# Side-chain requirements of a minibinder against a Pseudovibrio oxidoreductase

The target is an oxidoreductase from Pseudovibrio.

Target sequence: MTTELNKTAEVFKDGKIETDVWRYITDDEELPANGKLIFSLERFLQKEQELKKTNTVLGVVLRAGEKAEALKDHLDTLELVAVDFPSFADGRSFSAARILRDTLGYAGEIRAVGPFILDQIGFMARCGINSYALDNPRLKADLVAGNLNEVTAYTQPVFARKEAPAGTRPWARRPV

Starting binder sequence: MSLLFSDDDLREYEELREAMRQNVEWWREEIERLGPDNEELVEEFIEMMILWYRLIRRKFREILRRRRERQ

A model of the two together, with the target as the first chain:
């Protein structure tokens, strides 16, 4: 992280792999005067007023277990909110993403970070996540290999199923 | 671990079991806090559990396959 320069950080966003222009700032780093910066929730809340006086664009990462509502009154300040998935098995941040997007009406970038896997991206998109950190080369390789069809199948809106007449309410079907 | 499971296999199982416990408790609290009348949140919880069943099932099948290859 601290030694990355001009090559390795990438994000999947808008169907494309892009160079990541955001920097993740550790709690021990001095506050930069410019750039697109992602802070921990705690540090952002402590330093928000100071950061607003700089030439910075602000983002926050919510760790798994942190509540999306902590940002309720701060969302206009933020161009990015990242939600952390500490392992492929940790599903707590799916609800944080859903709350940000739907309950709180956040219109900005919601980004998944952590060691998640391709299988989760479709559901992440349903929860409102629209960018995906690609620090893991295996995830990038899977995306380049054309596994995007699984992602799009999870992101199709419910309305598209009105052309699928069998079983109009999936939750009313017999359990499997 | 003892007979057919490696120490790594047992650790993976324990991590998956603890993650599932944490997920269920977290989502239960979220639904209670925001209101069980929020049908969209309840539906997303159901879909998350379905995804989790698939992921856990795939991981266990991988563990069993690795165990057979060691024999």
């Amino acid at each position: 992280m601290t030694t990355e320069l001009n090559k390795t950080a990438e994000v999947f966003k808008d169907g494309k792999i892009e160079t990541d222009v955001w920097r993740y700032i550790t709690d021990d780093e001095e506050l930069p005067a410019n750039g697109k910066l992602i802070f921990s929730l705690e540090r952002f809340l402590q330093k928000e007023q100071e950061l607003k006086k700089t030439n910075t664009v602000l983002g926050v990462v919510l760790r798994a277990g942190e509540k999306a509502e902590a940002l309720k009154d701060h969302l206009d300040t933020l161009e990015l909110v990242a939600v952390d998935f500490p392992s492929f098995a940790d599903g707590r941040s799916f609800s944080a993403a859903r709350i940000l997007r739907d309950t709180l009406g956040y219109a900005g970038e919601i980004r998944a970070v952590g060691p998640f896997i391709l299988d989760q991206i479709g559901f992440m998109a349903r929860c409102g996540i629209n960018s995906y950190a690609l620090d893991n080369p295996r995830l990038k390789a899977d995306l380049v290999a054309g596994n995007l069809n699984e992602v799009t199948a999870y992101t199709q809106p419910v309305f598209a199923r009105k052309e699928a007449p069998a079983g109009t309410r999936p939750w009313a079907r017999r359990p499997v | 671990m003892s007979l057919l499971f490696s120490d790594d296999d047992l650790r993976e199982y324990e991590e998956l079991r603890e993650a599932m416990r944490q997920n269920v408790e977290w989502w239960r609290e979220e639904i209670e806090r925001l209101g069980p009348d929020n049908e969209e949140l309840v539906e997303e919880f159901i879909e998350m559990m379905i995804l989790w069943y698939r992921l856990i099932r795939r991981k266990f099948r991988e563990i069993l396959r690795r165990r057979r290859e060691r024999q």

Every structure and every effect on binding described here comes from computation, not from experiment.

## The two helices and the target surface around Phe94

The first design combines M1G and E44L. Binder Met1 has no stable target contact, while Glu44, on helix 2, lies against target Arg98 and forms salt bridges with it and Arg126. Given these edits, the model expects improved binding, and this design becomes the reference. Gly1 also makes no contact, whereas Leu44 keeps Arg98 and reaches target Phe123. Nonpolar packing may be worth more here than exposed salt bridges, although neither edit is tested alone.

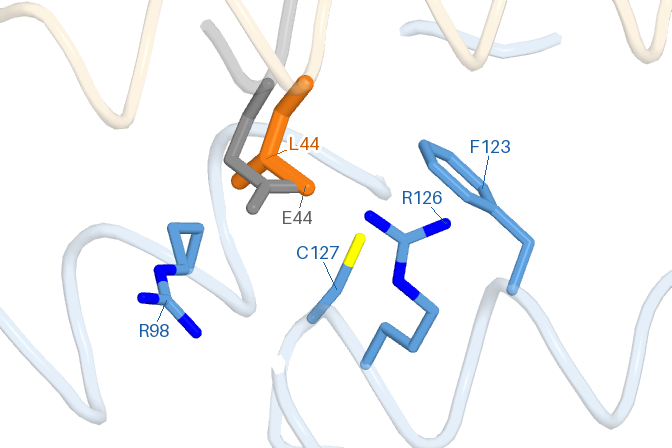
E44L beside target Arg98, Phe123 and Arg126, with the old side chain gray, the new one orange and target residues blue. The close-ups each come from a single predicted structure, whose polar contacts are dashed; the text goes by what most predictions agree on, which may be fewer bonds.

Helix 1 is next changed by W27E and E30L. Binder Trp27 hydrogen-bonds to the backbone of target Gly91 and rests on Phe94 and Ser95; Glu30 pairs with target Lys67 and hydrogen-bonds to Ser95. What follows for predicted binding is severe impairment. No reliable pose emerges, plausibly because a charge replaces a large packing ring just as a salt bridge is removed.

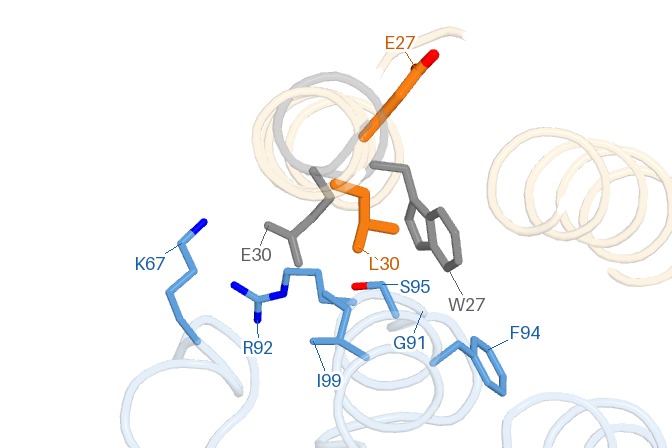
W27E and E30L, laid onto the earlier design's pose, near target Lys67, Gly91 and Phe94.

I46L alters a helix 2 residue that touches target Trp171. Applied to the reference, it is roughly neutral for predicted binding and is not retained. Leu46 has no steady target contact, suggesting that Trp171 contributes little.

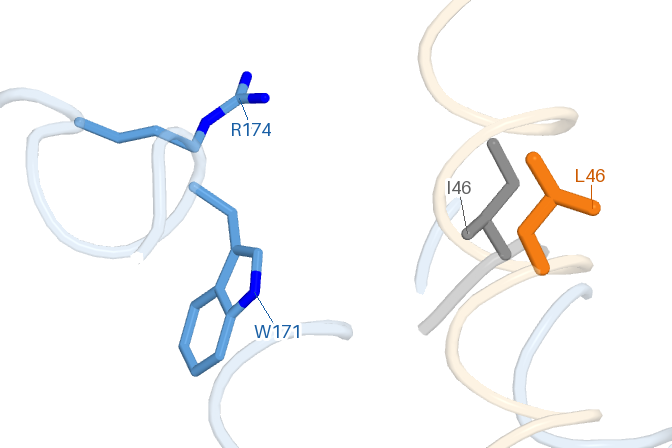
I46L with target Trp171 and Arg174.

M48F replaces a binder methionine seated against target Gly91, Phe94 and Phe123. This variant is predicted to be a stronger binder and becomes the reference. Phe48 has the same three partners, so the gain probably reflects fit: a rigid ring can fill the space beside two aromatic residues and a glycine with less loss of freedom than flexible methionine.

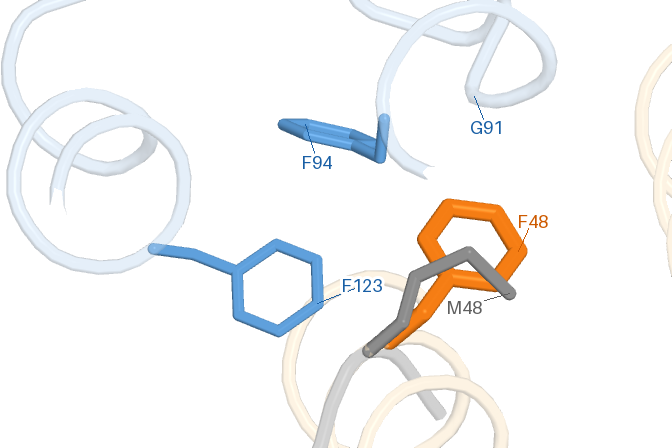
M48F among target Gly91, Phe94 and Phe123.

## The target backbone around Gly91

N23S and W27F alter two of the binder's links to the target backbone: Asn23 hydrogen-bonds to Ala89 and Gly91, and Trp27 to Gly91 while lying on Phe94 and Ser95. Given this pair, the model expects greatly diminished binding. It cannot place the binder with confidence. Phenylalanine lacks the indole NH and some of the bulk of tryptophan, which may matter, but the shorter Ser23 could also contribute.

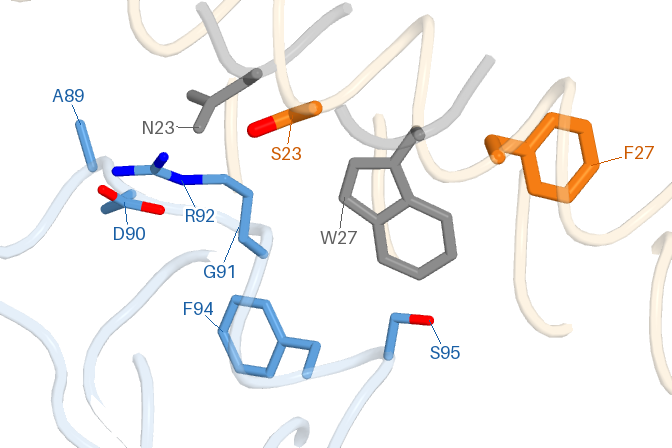
N23S and W27F near target Ala89, Gly91 and Phe94.

The binder is then changed by N23S with W26Y. Besides the backbone bonds of Asn23, this affects Trp26, which lies against target Gly65, Lys67 and Arg92 and hydrogen-bonds to Ser95 and the Arg92 backbone. The predicted result is enhancement, and both edits enter the reference, joining M1G, E44L and M48F.

Ser23 sits against target Gly91 and keeps that hydrogen bond. Tyr26 retains the old packing, extends it to Ser95 and bonds instead to the Glu66 backbone, while binder Glu29 gains a salt bridge with target Lys67. Helix 1 may seat better, though the credit cannot be divided. Since serine is acceptable here, W27F is the likelier cause of the preceding loss.

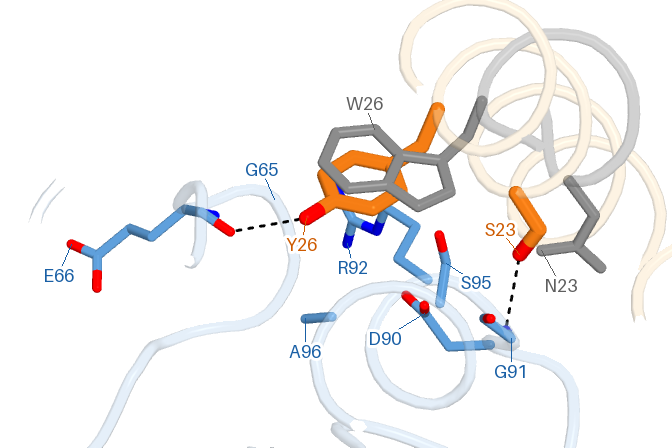
W26Y and N23S near target Gly65, Glu66, Gly91 and Arg92.

Y26T and F48Y alter one aromatic residue on each helix. Binder Tyr26 spans target Gly65, Lys67, Arg92 and Ser95 and bonds to the Glu66 backbone; Phe48 meets Gly91, Phe94 and Phe123. Applied to the reference, the pair strongly disfavors binding in the model and is discarded. The pose shifts: Thr26 reaches only target Gly91 and Arg92, and Tyr48 loses Gly91. Threonine seems too short to span its site, and the added hydroxyl at 48 may also fit poorly.

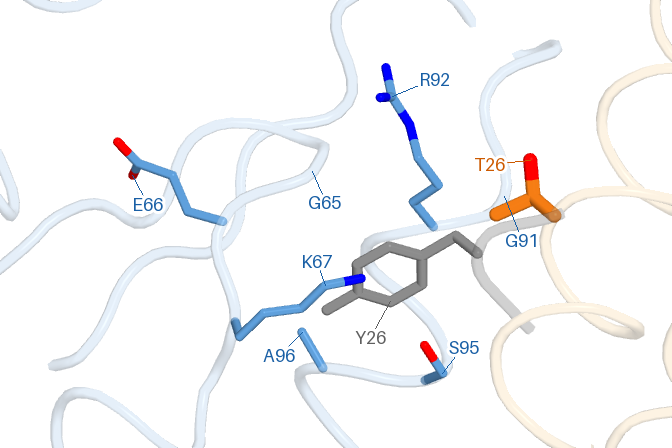
Y26T with target Gly65, Glu66, Lys67 and Arg92.

## Contact residues and their supporting helices

N38P changes a helix 2 residue with no stable target contact. This variant is a weaker predicted binder, so Asn38 stays. Pro38 makes no contact either, but nearby Leu41 leaves target Arg98. Proline may disturb the local backbone, an effect the contacts cannot establish.

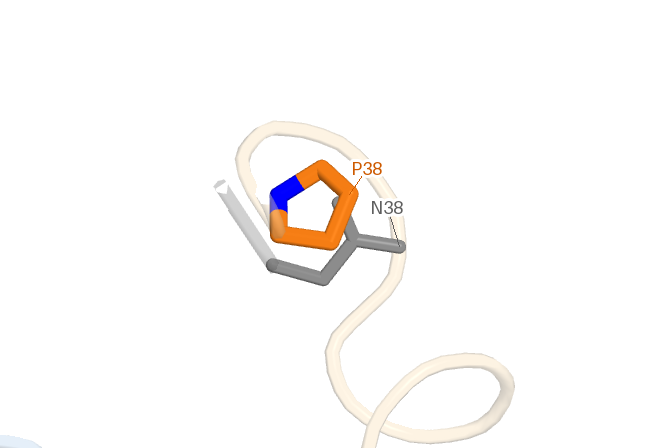
N38P, with no target residue close enough to be drawn.

W27M and I31L come next. Binder Trp27 engages target Gly91, Phe94 and Ser95, whereas Ile31 has no steady partner on the target. Given these edits, expected binding is sharply diminished, and neither is kept. Leu31 also makes no contact, and Met27 merely touches target Gly91. Losing the ring's hydrogen bond and broad packing is the likeliest explanation.

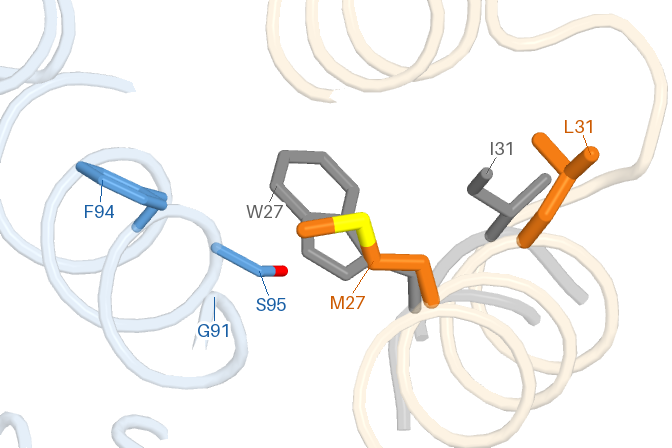
W27M and I31L with target Gly91, Phe94 and Ser95.

The binder is changed by L16V and E29D, which shorten the leucine resting on target Phe88 and the glutamate paired with target Lys67. What follows is predicted impairment, and the reference stands. Val16 still meets Phe88 and adds Ala89, but Asp29 loses the salt bridge. Aspartate may lack the necessary reach, although a cost from valine, which suits helices less well, is also possible.

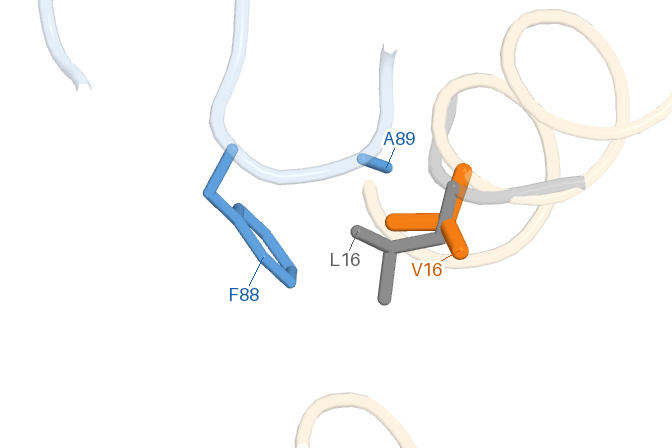
L16V beside target Phe88 and Ala89, with the old binder laid onto the new pose.

A19P and E29Q replace the binder alanine that touches target Ala89 and, again, the glutamate paired with Lys67. Together they are predicted to disfavor binding heavily and are dropped. Pro19 touches target Ala89 and Asp90, Gln29 has no steady partner, and binder Tyr26 loses its bond to target Glu66. Proline probably distorts helix 1, compounding the loss of charge.

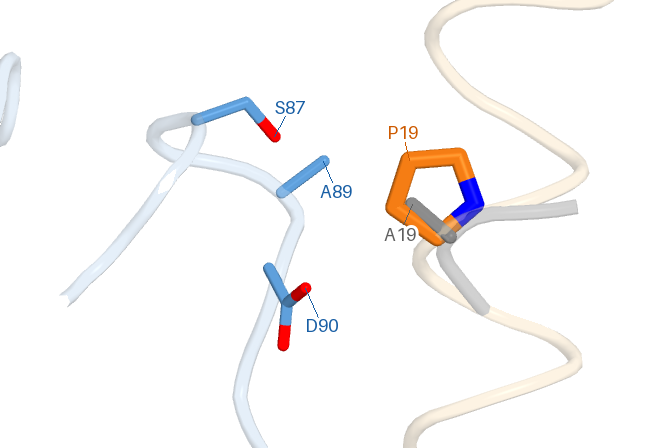
A19P near target Ser87, Ala89 and Asp90.

I46R alters an isoleucine that has no stable target contact in the current reference. The variant is predicted to bind far more weakly and is set aside. Arg46 makes no contact either, yet binder Gln22, Tyr26 and Glu29 each lose one. The contacts do not explain this distant effect; because leucine was tolerated, a nonpolar residue here may support the binder's own fold.

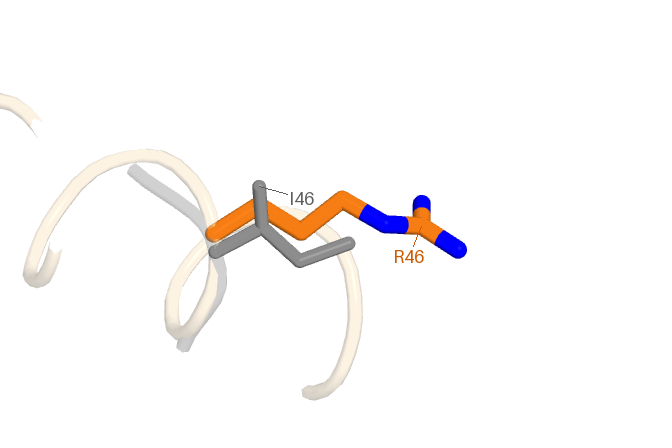
I46R, with no target residue near enough to be shown.

## The Lys67 and Asp119 flanks

E30I and L51V affect opposite flanks. Binder Glu30 pairs with target Lys67 and lies on Ile99, while Leu51 rests on target Gln120 and Phe123. Given both, the model expects much diminished binding, and the reference is unchanged. Ile30 keeps only Ile99, and Val51 only Phe123. The lost salt bridge and reduced packing may both count, as may placing two beta-branched residues in helices.

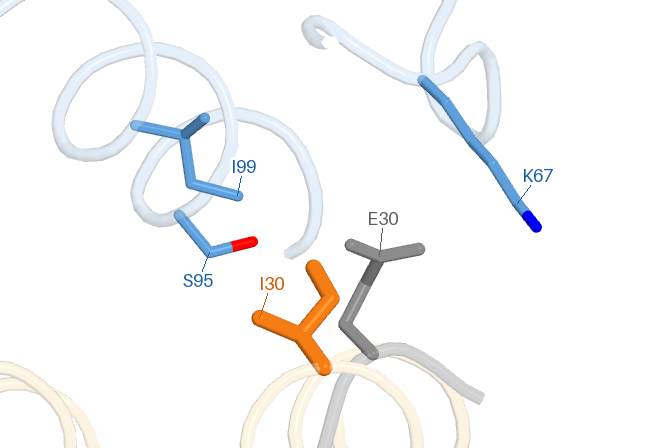
E30I with target Lys67, Ser95 and Ile99.

Helix 2 is changed by E43Y and L55Q. Binder Glu43 has no steady target contact; Leu55 fits against target Phe88, Asp119 and Gln120. The predicted consequence is a large impairment, so neither edit is adopted. Tyr43 reaches target Trp171, and Gln55 keeps Phe88 and hydrogen-bonds to Asp119 but no longer packs against it or Gln120. The new contacts apparently cannot replace the nonpolar fit of leucine, though Tyr43 may carry its own cost.

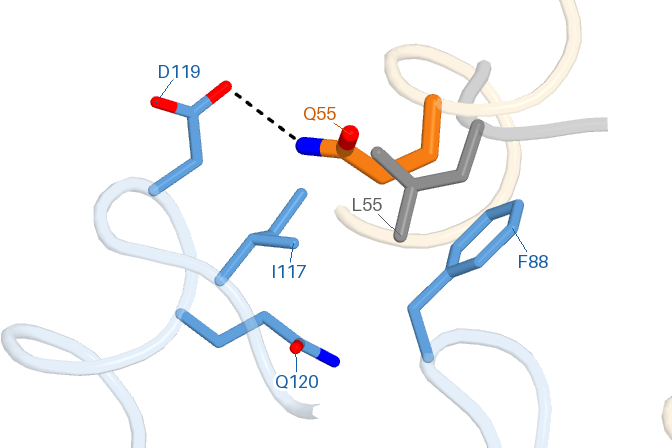
L55Q among target Phe88, Ile117, Asp119 and Gln120.

S23N and E30Q replace the binder serine bonded to target Gly91 and the glutamate that meets Lys67 and Ile99. Applied to the reference, they disfavor predicted binding and are not carried forward. Asn23 bonds to the target backbone at both Ala89 and Gly91, but Gln30 keeps only Ile99, and binder Glu29 also loses Lys67. The extra hydrogen bond seems insufficient to offset two lost salt bridges.

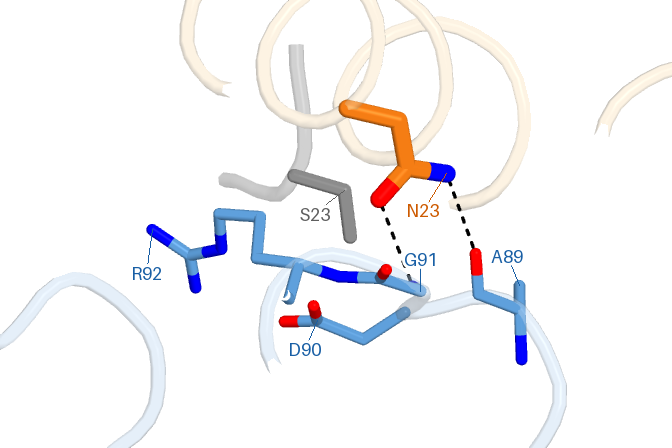
S23N beside target Ala89, Asp90, Gly91 and Arg92.

E30F and L55R remove the same glutamate, together with the leucine on target Phe88, Asp119 and Gln120. This variant is a much weaker predicted binder, and the reference holds. No dependable pose is found. Phenylalanine cannot form a salt bridge with Lys67, and arginine, despite the nearby Asp119, may suit the leucine site poorly.

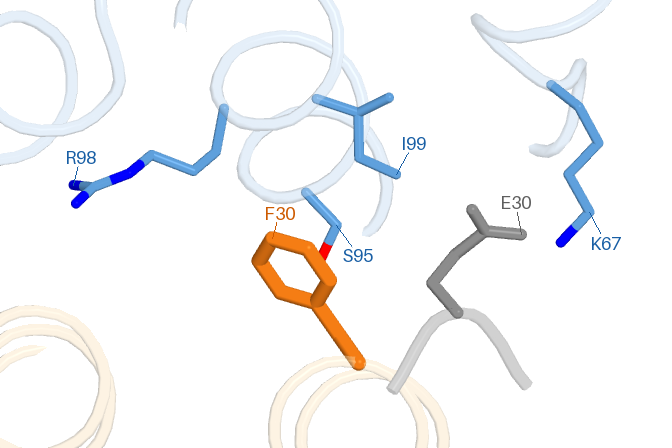
E30F with target Lys67, Ser95, Arg98 and Ile99.

## The aromatic center

M20I accompanies F48Y. Binder Met20 only grazes target Ala89, while Phe48 lies against Gly91, Phe94 and Phe123. Given these edits, the model expects greatly diminished binding, and both are discarded. Ile20 and Tyr48 keep the same partners, but binder Tyr26 loses target Glu66 and Lys67. Both designs containing Tyr48 fare poorly, which suggests, without isolating it, that a hydroxyl is unwelcome in this nonpolar site.

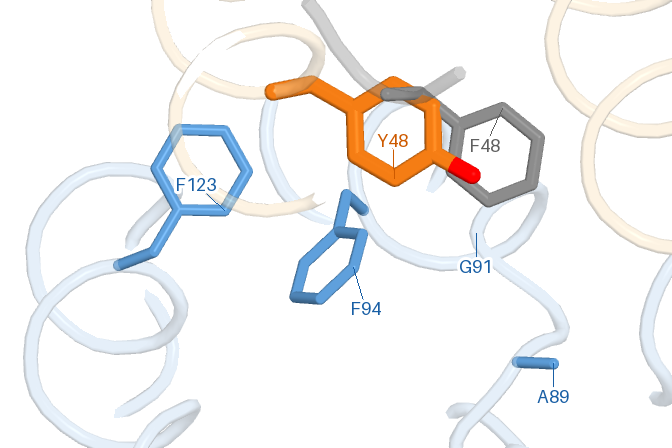
F48Y with target Ala89, Gly91, Phe94 and Phe123.

The binder is changed by W27M alone, removing the ring that bonds to target Gly91 and covers Phe94 and Ser95. What follows for predicted binding is severe impairment, and Trp27 stays. The model finds no credible pose. This edit therefore suffices for a large loss without I31L, probably because methionine supplies neither the flat surface nor the hydrogen-bond donor.

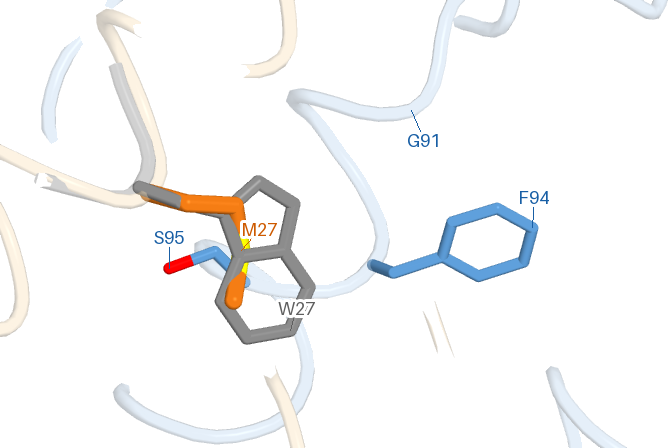
W27M, laid onto the earlier design's pose, with target Gly91, Phe94 and Ser95.

## What the predictions favor

The best design carries M1G, N23S, W26Y, E44L and M48F. Its interface is modelled with confidence, and its predicted binding is far better than that of the starting binder.

Final binder sequence: GSLLFSDDDLREYEELREAMRQSVEYWREEIERLGPDNEELVELFIEFMILWYRLIRRKFREILRRRRERQ

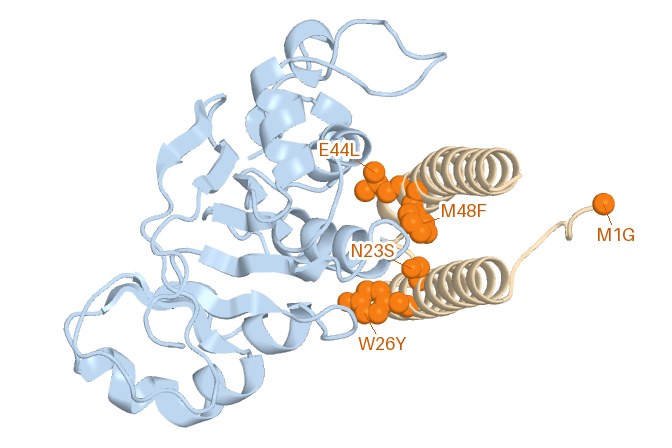
The final complex, with the target pale blue, the binder pale orange and side chains that differ from the start as orange spheres.

The predictions favor an aromatic center over target Gly91, Phe94 and Phe123. Binder Trp27 provides packing and a backbone hydrogen bond, and every design replacing it fares far worse; Phe48 improves on methionine. Leucines at binder positions 44, 51 and 55 extend this nonpolar surface from target Arg98 to Phe88. On helix 1, the preferred combination is a small hydrogen-bonding Ser23 beside target Gly91, Tyr26 reaching the Glu66 backbone, and glutamates at 29 and 30 facing Lys67.

The predictions disfavor shortening or neutralizing those glutamates, shrinking binder residues 26 or 51, and placing polar groups at 48 or 55, although these lessons rest on paired edits. They also weigh against proline at 19 or 38 and arginine at 46, so even binder positions with little or no target contact appear to need side chains that preserve the fold.